# Shaping a minibinder against a DUF4468 protein

The starting design is a 72-residue, two-helix minibinder that lays its first helix across the target, a DUF4468 domain-containing protein from an unclassified Hymenobacter. All structures and binding outcomes here are computed, not measured.

Target sequence: MLFFSAPLLAQTTDSAPIEYSEQVPAPEPGKNALFLRGANWVENRFAFGPTTGFRKDAATGEVRVTGTSKVTPVTASGKDQDYTVRFEFVFRCTEQGYNYSVGSFRCVTDPENPTATVPLDEYISQLAQERSNSRTHNDRRVRAQATALASEIAMSFRSYMNSMPVTDDSTVGLPAADGR

Starting design: GLSREEKEEILENIEDAIVLAIFIVGRLGERTDFNAGDFSEEEYREIKDMLKRMDEGLKEALREVLEMLDEL

Along helix 1, binder V19, L20 and F23 rest against a target helix bearing R141, A144, Q145 and L149. Binder R27 reaches target S69 and E152, binder E30 pairs with target K70, and binder D33 meets target A47. From helix 2, L69 and D70 contact target R135.

## The central patch and helix 2

With L20I, F23H and L69F, is predicted binding tightened or loosened? Loosened, so the starting design remains the baseline. The original side chains touch target A144, Q145, L149 and R135, while the mutant has no reliable placement. Poorer nonpolar packing is plausible, but no single change can be blamed.

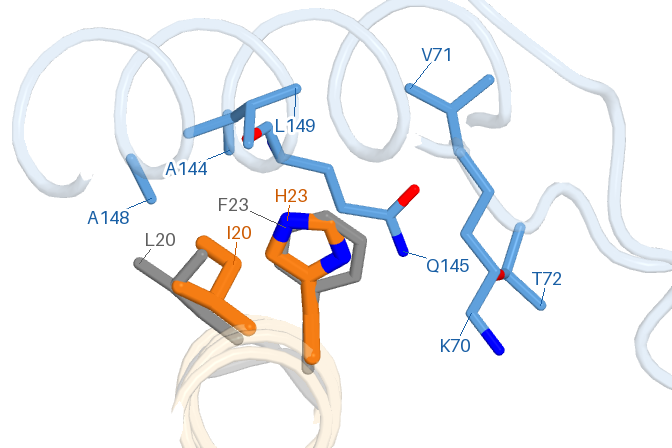
F23H and L20I are overlaid on the earlier pose near target A144, Q145 and L149, with old side chains gray, new ones orange and target residues blue. Only one of the repeated predictions is pictured each time, with dashes for its possible hydrogen bonds; a bond that most other predictions lack is treated as absent in the text.

Does D55E make a better or a worse binder? A far better one in the prediction, and it becomes the baseline. Neither side chain steadily touches the target. Elsewhere, binder R27 trades target S69 for the A47 backbone and F48, and binder F34 gains target R45. Direct contacts do not explain why this change helps.

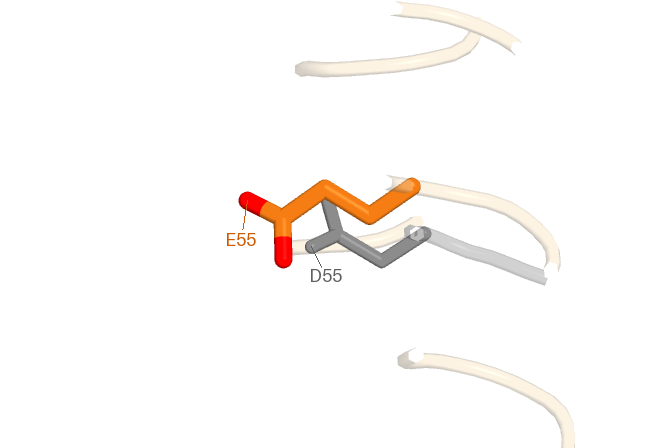
D55E is shown with no target residue close enough to draw.

## Along helix 1

If built, would the R27K mutant beat the baseline? Probably not; it is predicted to fall far short. Arginine hydrogen-bonds to the target's A47 backbone, lies against F48 and L149, and forms a salt bridge with E152. Lysine keeps the charge but yields no dependable pose, suggesting that arginine's reach and flat, hydrogen-bonding tip matter.

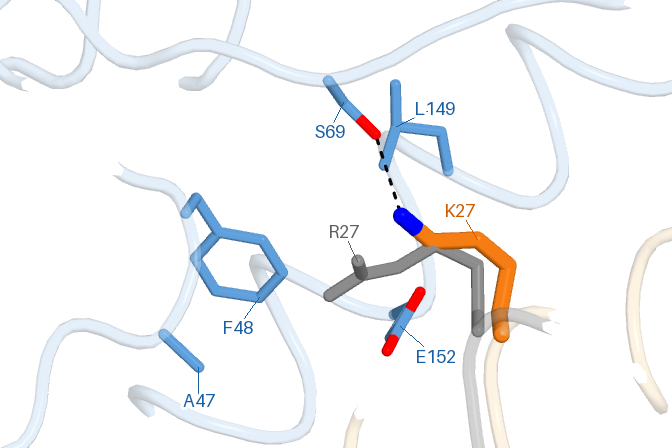
R27K appears beside target A47, F48 and E152.

Do D16N and R27A tighten or loosen modelled binding? They loosen it greatly. The mutant finds no convincing position, having given up both the acid that pairs with target R140 and the arginine that links target A47 and E152. Either loss could contribute.

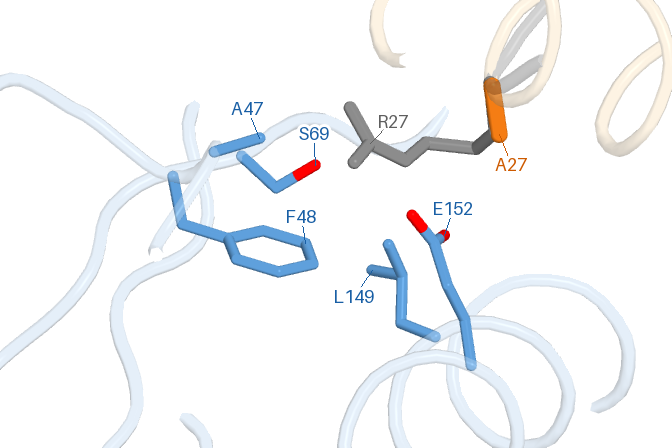
R27A is overlaid on the earlier pose near target A47, F48 and E152.

Would you judge the binder better or worse with V19I and L66R? Better, by prediction, and both carry forward. Isoleucine leans on target R141 as valine does, offering more nonpolar surface. Binder L66 only grazes target R135, whereas R66 puts a positive charge near target R141, normally a liability. A new salt bridge from binder D16 to that arginine may compensate, though neither change is tested alone.

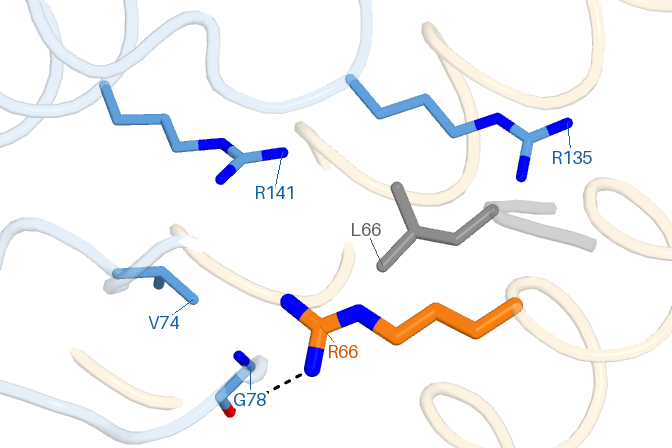
L66R appears near target V74, R135 and R141.

Would a mutant with F23W, N35F, D49E and K52E outbind the baseline? Most likely, the model says, and all four changes are kept. Tryptophan retains phenylalanine's contacts with target Q145 and L149, adds A148 and donates a hydrogen bond to the K70 backbone. Binder F35 settles against target R45, which asparagine only brushes. Binder positions 49 and 52 make no lasting contact, and the credit cannot be divided.

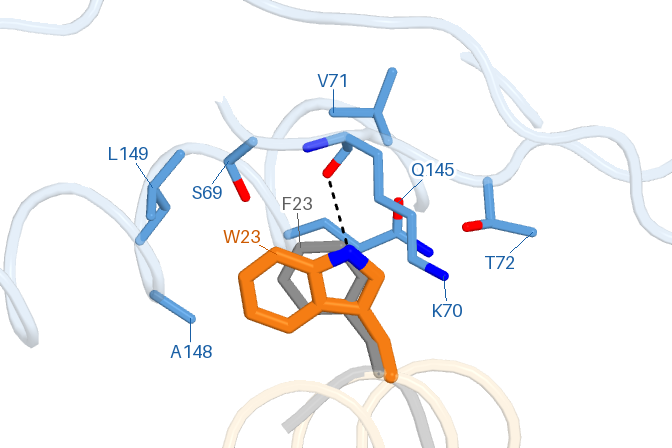
F23W is shown with target K70, Q145, A148 and L149.

With E15Q and R27K, is binding expected to tighten or loosen? To loosen sharply. Binder E15's salt bridge to target R141 gives way to a glancing contact with R135. Lysine merely skims target S69, K70 and E152, without arginine's hold on A47 and F48, again suggesting that charge alone is insufficient.

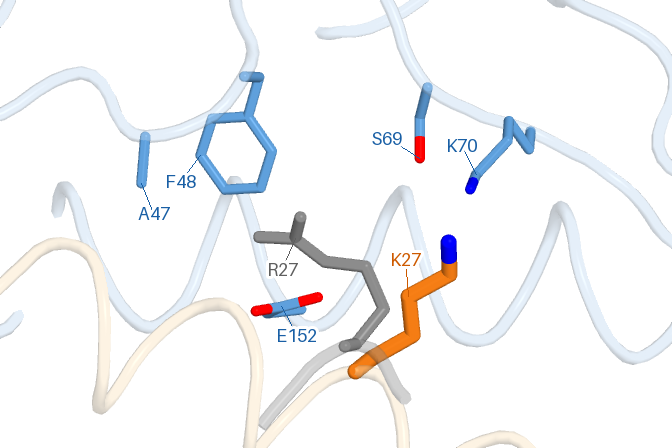
R27K sits among target A47, F48, S69, K70 and E152.

Do E12F, L20R, F34D and F35Q produce a better or a worse binder? A much worse one, as computed. The baseline residues cover target H137, A144, Q145 and the stretch from N44 to A47, but the mutant cannot be placed with confidence. Making nonpolar contacts polar probably hurts, and binder R20 may also be repelled by nearby target arginines.

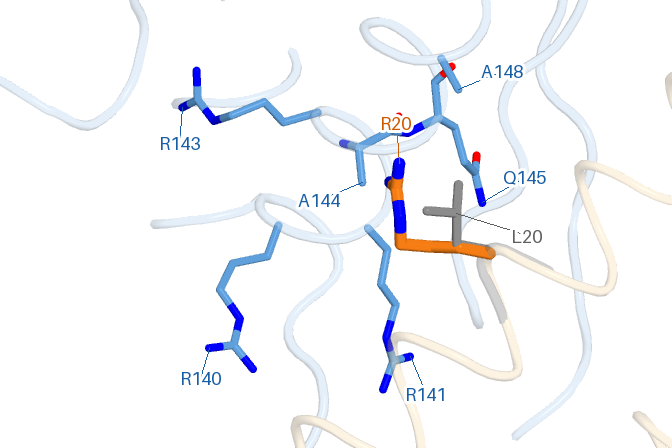
L20R is overlaid on the earlier pose near target R140, R141, A144 and Q145.

Would W23F with R66A beat the baseline? Probably not; they are predicted to be about even, and the baseline stays. Phenylalanine keeps target Q145 but loses A148, L149 and the bond to the K70 backbone. Alanine removes the like charge beside target R141. A loss and a gain may cancel, or both may matter little.

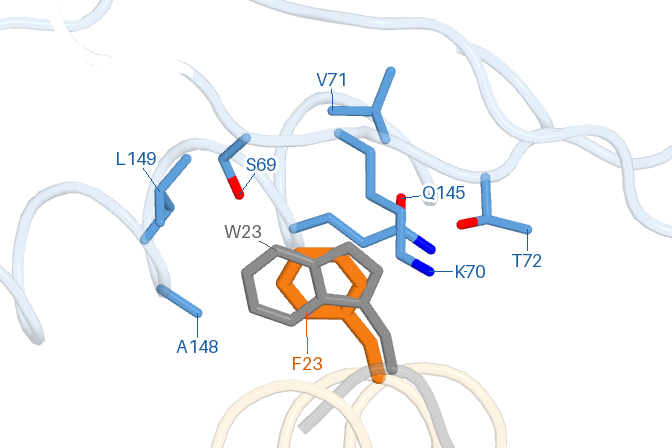
W23F appears beside target K70, Q145, A148 and L149.

With D16N and F35M, is the predicted grip tighter or looser? Much looser. Binder D16 forms salt bridges with target R140 and R141, whereas neutral asparagine only hydrogen-bonds to R141. Methionine preserves the contact with target R45, so the missing charge is the likelier cause, although binder E30 also loses its pairing with target K70.

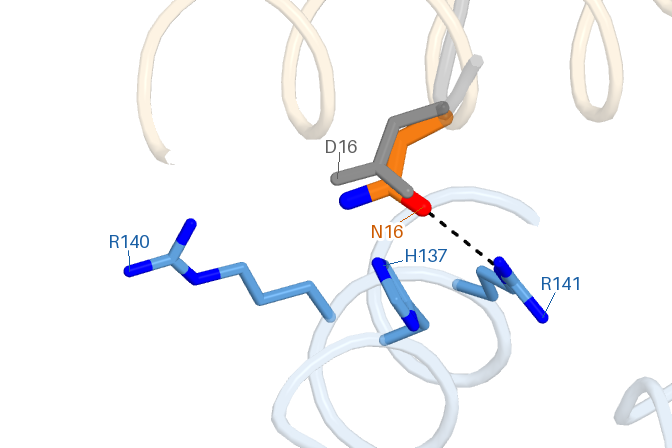
D16N is shown with target H137, R140 and R141.

## Helix 2 and the charged contacts

Is the binder better or worse with I47M? Neither; predicted binding stays comparable, and the change is dropped. Neither isoleucine nor methionine holds a target contact from this helix 2 position.

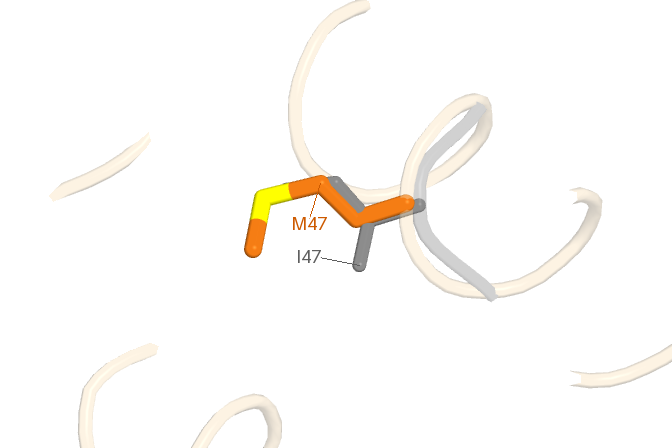
I47M is shown with no target residue within drawing range.

If made, would the E15K mutant outdo the baseline? Probably not; it is expected to fall short. A salt bridge with target R141 becomes a meeting of positive charges, and binder E12 loses touch with target H137. Because the change comes alone, it supports a preference for an acid here.

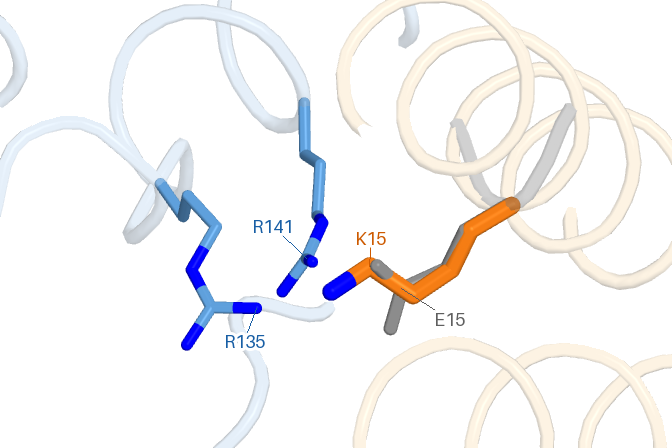
E15K appears near target R135 and R141.

Do E8I, L20I and R27I tighten or loosen computed binding? They loosen it greatly, leaving no trustworthy pose. Binder E8 has no steady partner to lose, but L20 lies against target A144 and Q145. Isoleucine cannot reproduce binder R27's bonds to target A47 and E152, which probably explains much of the damage.

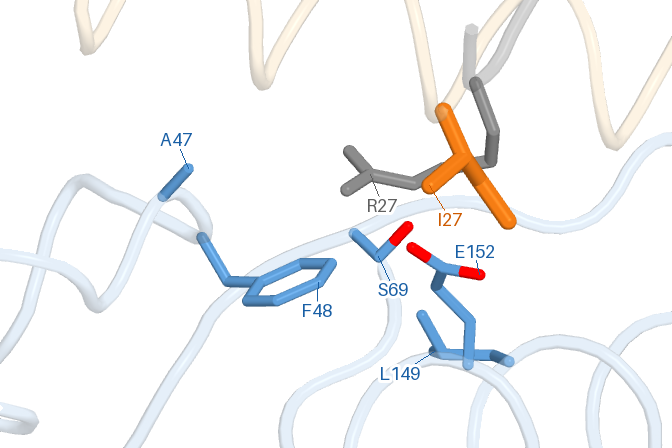
R27I is shown beside target A47, F48 and E152.

Would you rate the binder better or worse with E12K, R27Y and E30I? Far worse, according to the prediction. The original residues engage target H137, A47, F48, E152 and K70, while the mutant has no clear binding position. Removing salt bridges and adding lysine near a positive target patch may both contribute.

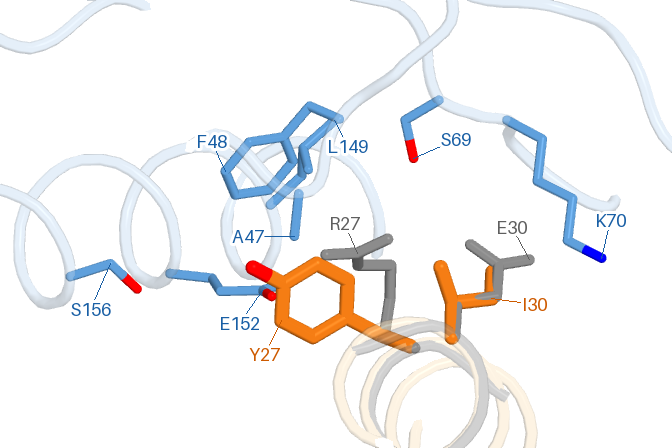
R27Y and E30I are overlaid on the earlier pose near target F48, K70 and E152.

Would E71R beat the baseline? Probably not; the two are modelled as about equal, so the baseline stands. Neither residue makes steady target contact at this end of helix 2, which may be why reversing the charge is tolerated.

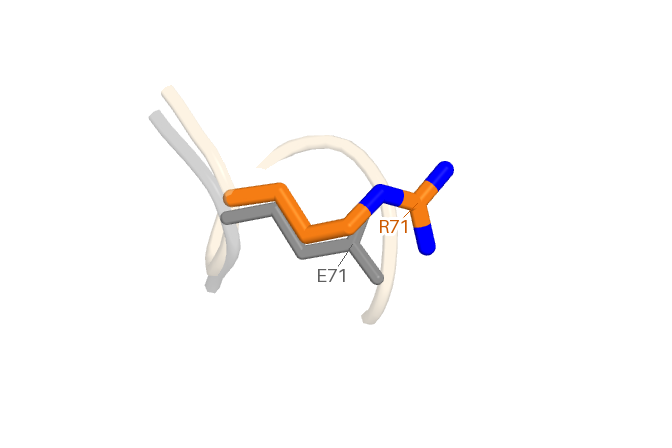
E71R is shown with no target residue near enough to include.

## The two ends of the interface

With E12N, N13D and I24V, is predicted binding tightened or loosened? Tightened, and this mutant becomes the baseline. Binder N12 keeps the contact with target H137 and adds a hydrogen bond to the S134 backbone. Binder D13 turns a faint touch on target R140 into a salt bridge, while position 24 still lacks a steady partner. Elsewhere, binder D16 gains target H137 and binder R31 pairs with target E152, although binder E30 releases target K70. The richer polar network plausibly explains the combined gain.

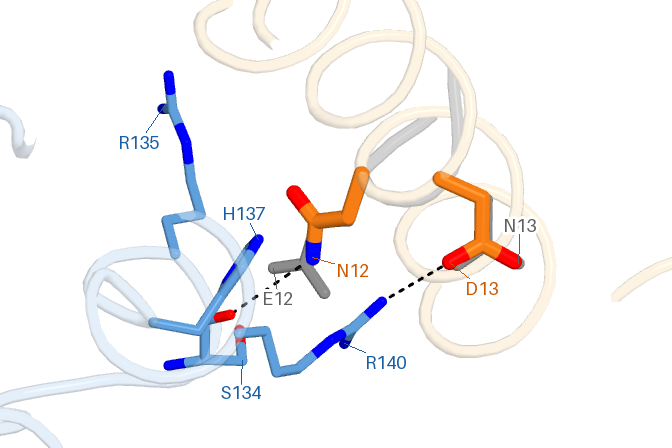
E12N and N13D appear with target S134, H137 and R140.

Do R31Y and F34S make a better or a worse binder? A worse one, as modelled. Tyrosine exchanges the salt bridge with target E152 for contact with A47. Phenylalanine spans target N44, R45, F46 and A47, but little serine reaches only A47. Either loss could account for the decline.

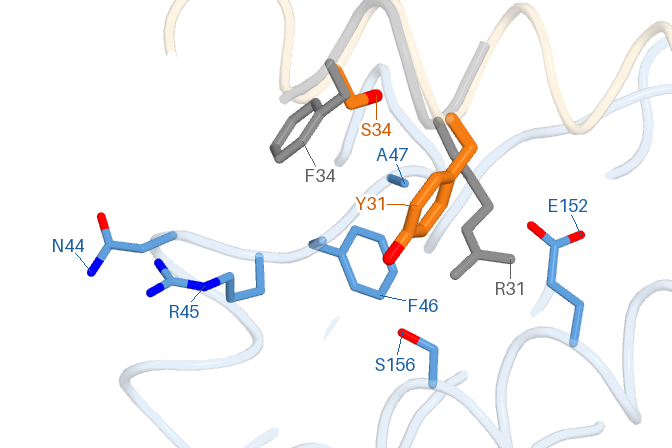
F34S and R31Y are shown with target N44, R45, F46, A47 and E152.

If built, would a mutant with E15W, F34L and L69Q surpass the baseline? Probably not; it is predicted to trail far behind. Tryptophan forfeits the salt bridge to target R141, and leucine retains only target A47 from phenylalanine's footprint. Binder Q69 swaps packing against target R135 for a backbone hydrogen bond. Binder D16 also loses its salt bridge to target R141, so both ends of the interface appear to suffer.

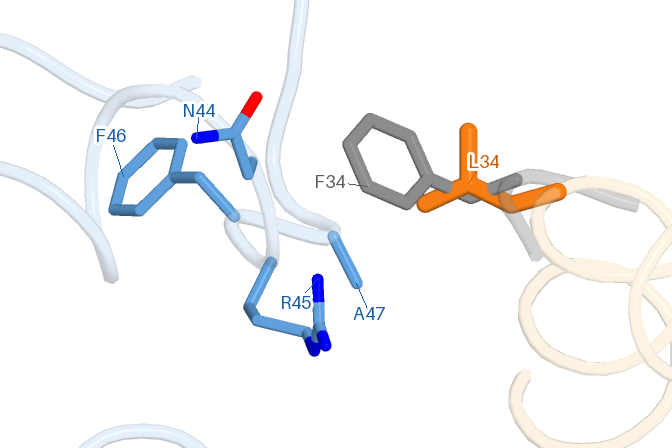
F34L appears beside target N44, R45, F46 and A47.

## The whole interface

The best design carries E12N, N13D, V19I, F23W, I24V, N35F, D49E, K52E, D55E and L66R. It is predicted to bind far better than the start, with a confidently modelled interface.

Final design: GLSREEKEEILNDIEDAIILAIWVVGRLGERTDFFAGDFSEEEYREIKEMLERMEEGLKEALREVREMLDEL

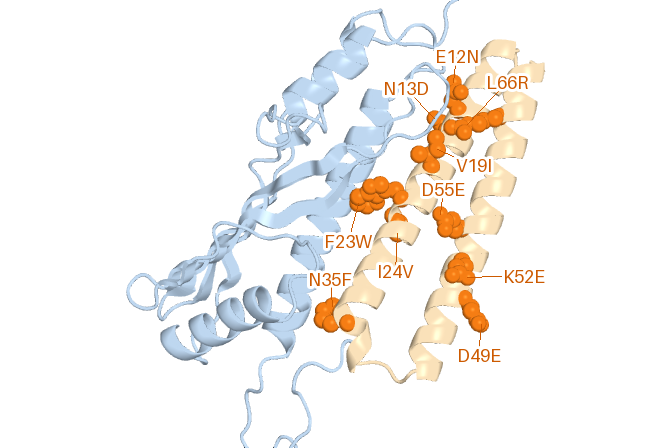
The final complex shows the target in pale blue and the binder in pale orange, with side chains that differ from the start as orange spheres.

The predictions favor an interface carried by helix 1. At one end, they favor acids at binder positions 13, 15 and 16 facing target R140 and R141, with a hydrogen-bonding residue at 12. In the middle, nonpolar residues at binder 19 and 20 and an aromatic at 23 cover the target helix, though tryptophan is not shown to be essential. Arginine at binder 27 is the clearest preference, joining target A47, F48 and E152. Beyond it, the favored design pairs binder R31 with target E152 and spreads an aromatic ring at binder 34 over target N44 to A47.

The predictions argue against replacing binder R27, even with lysine, or making position 15 positive. Less directly, since these changes come with others, they also discourage neutralizing binder D16, replacing L20 or shrinking F34.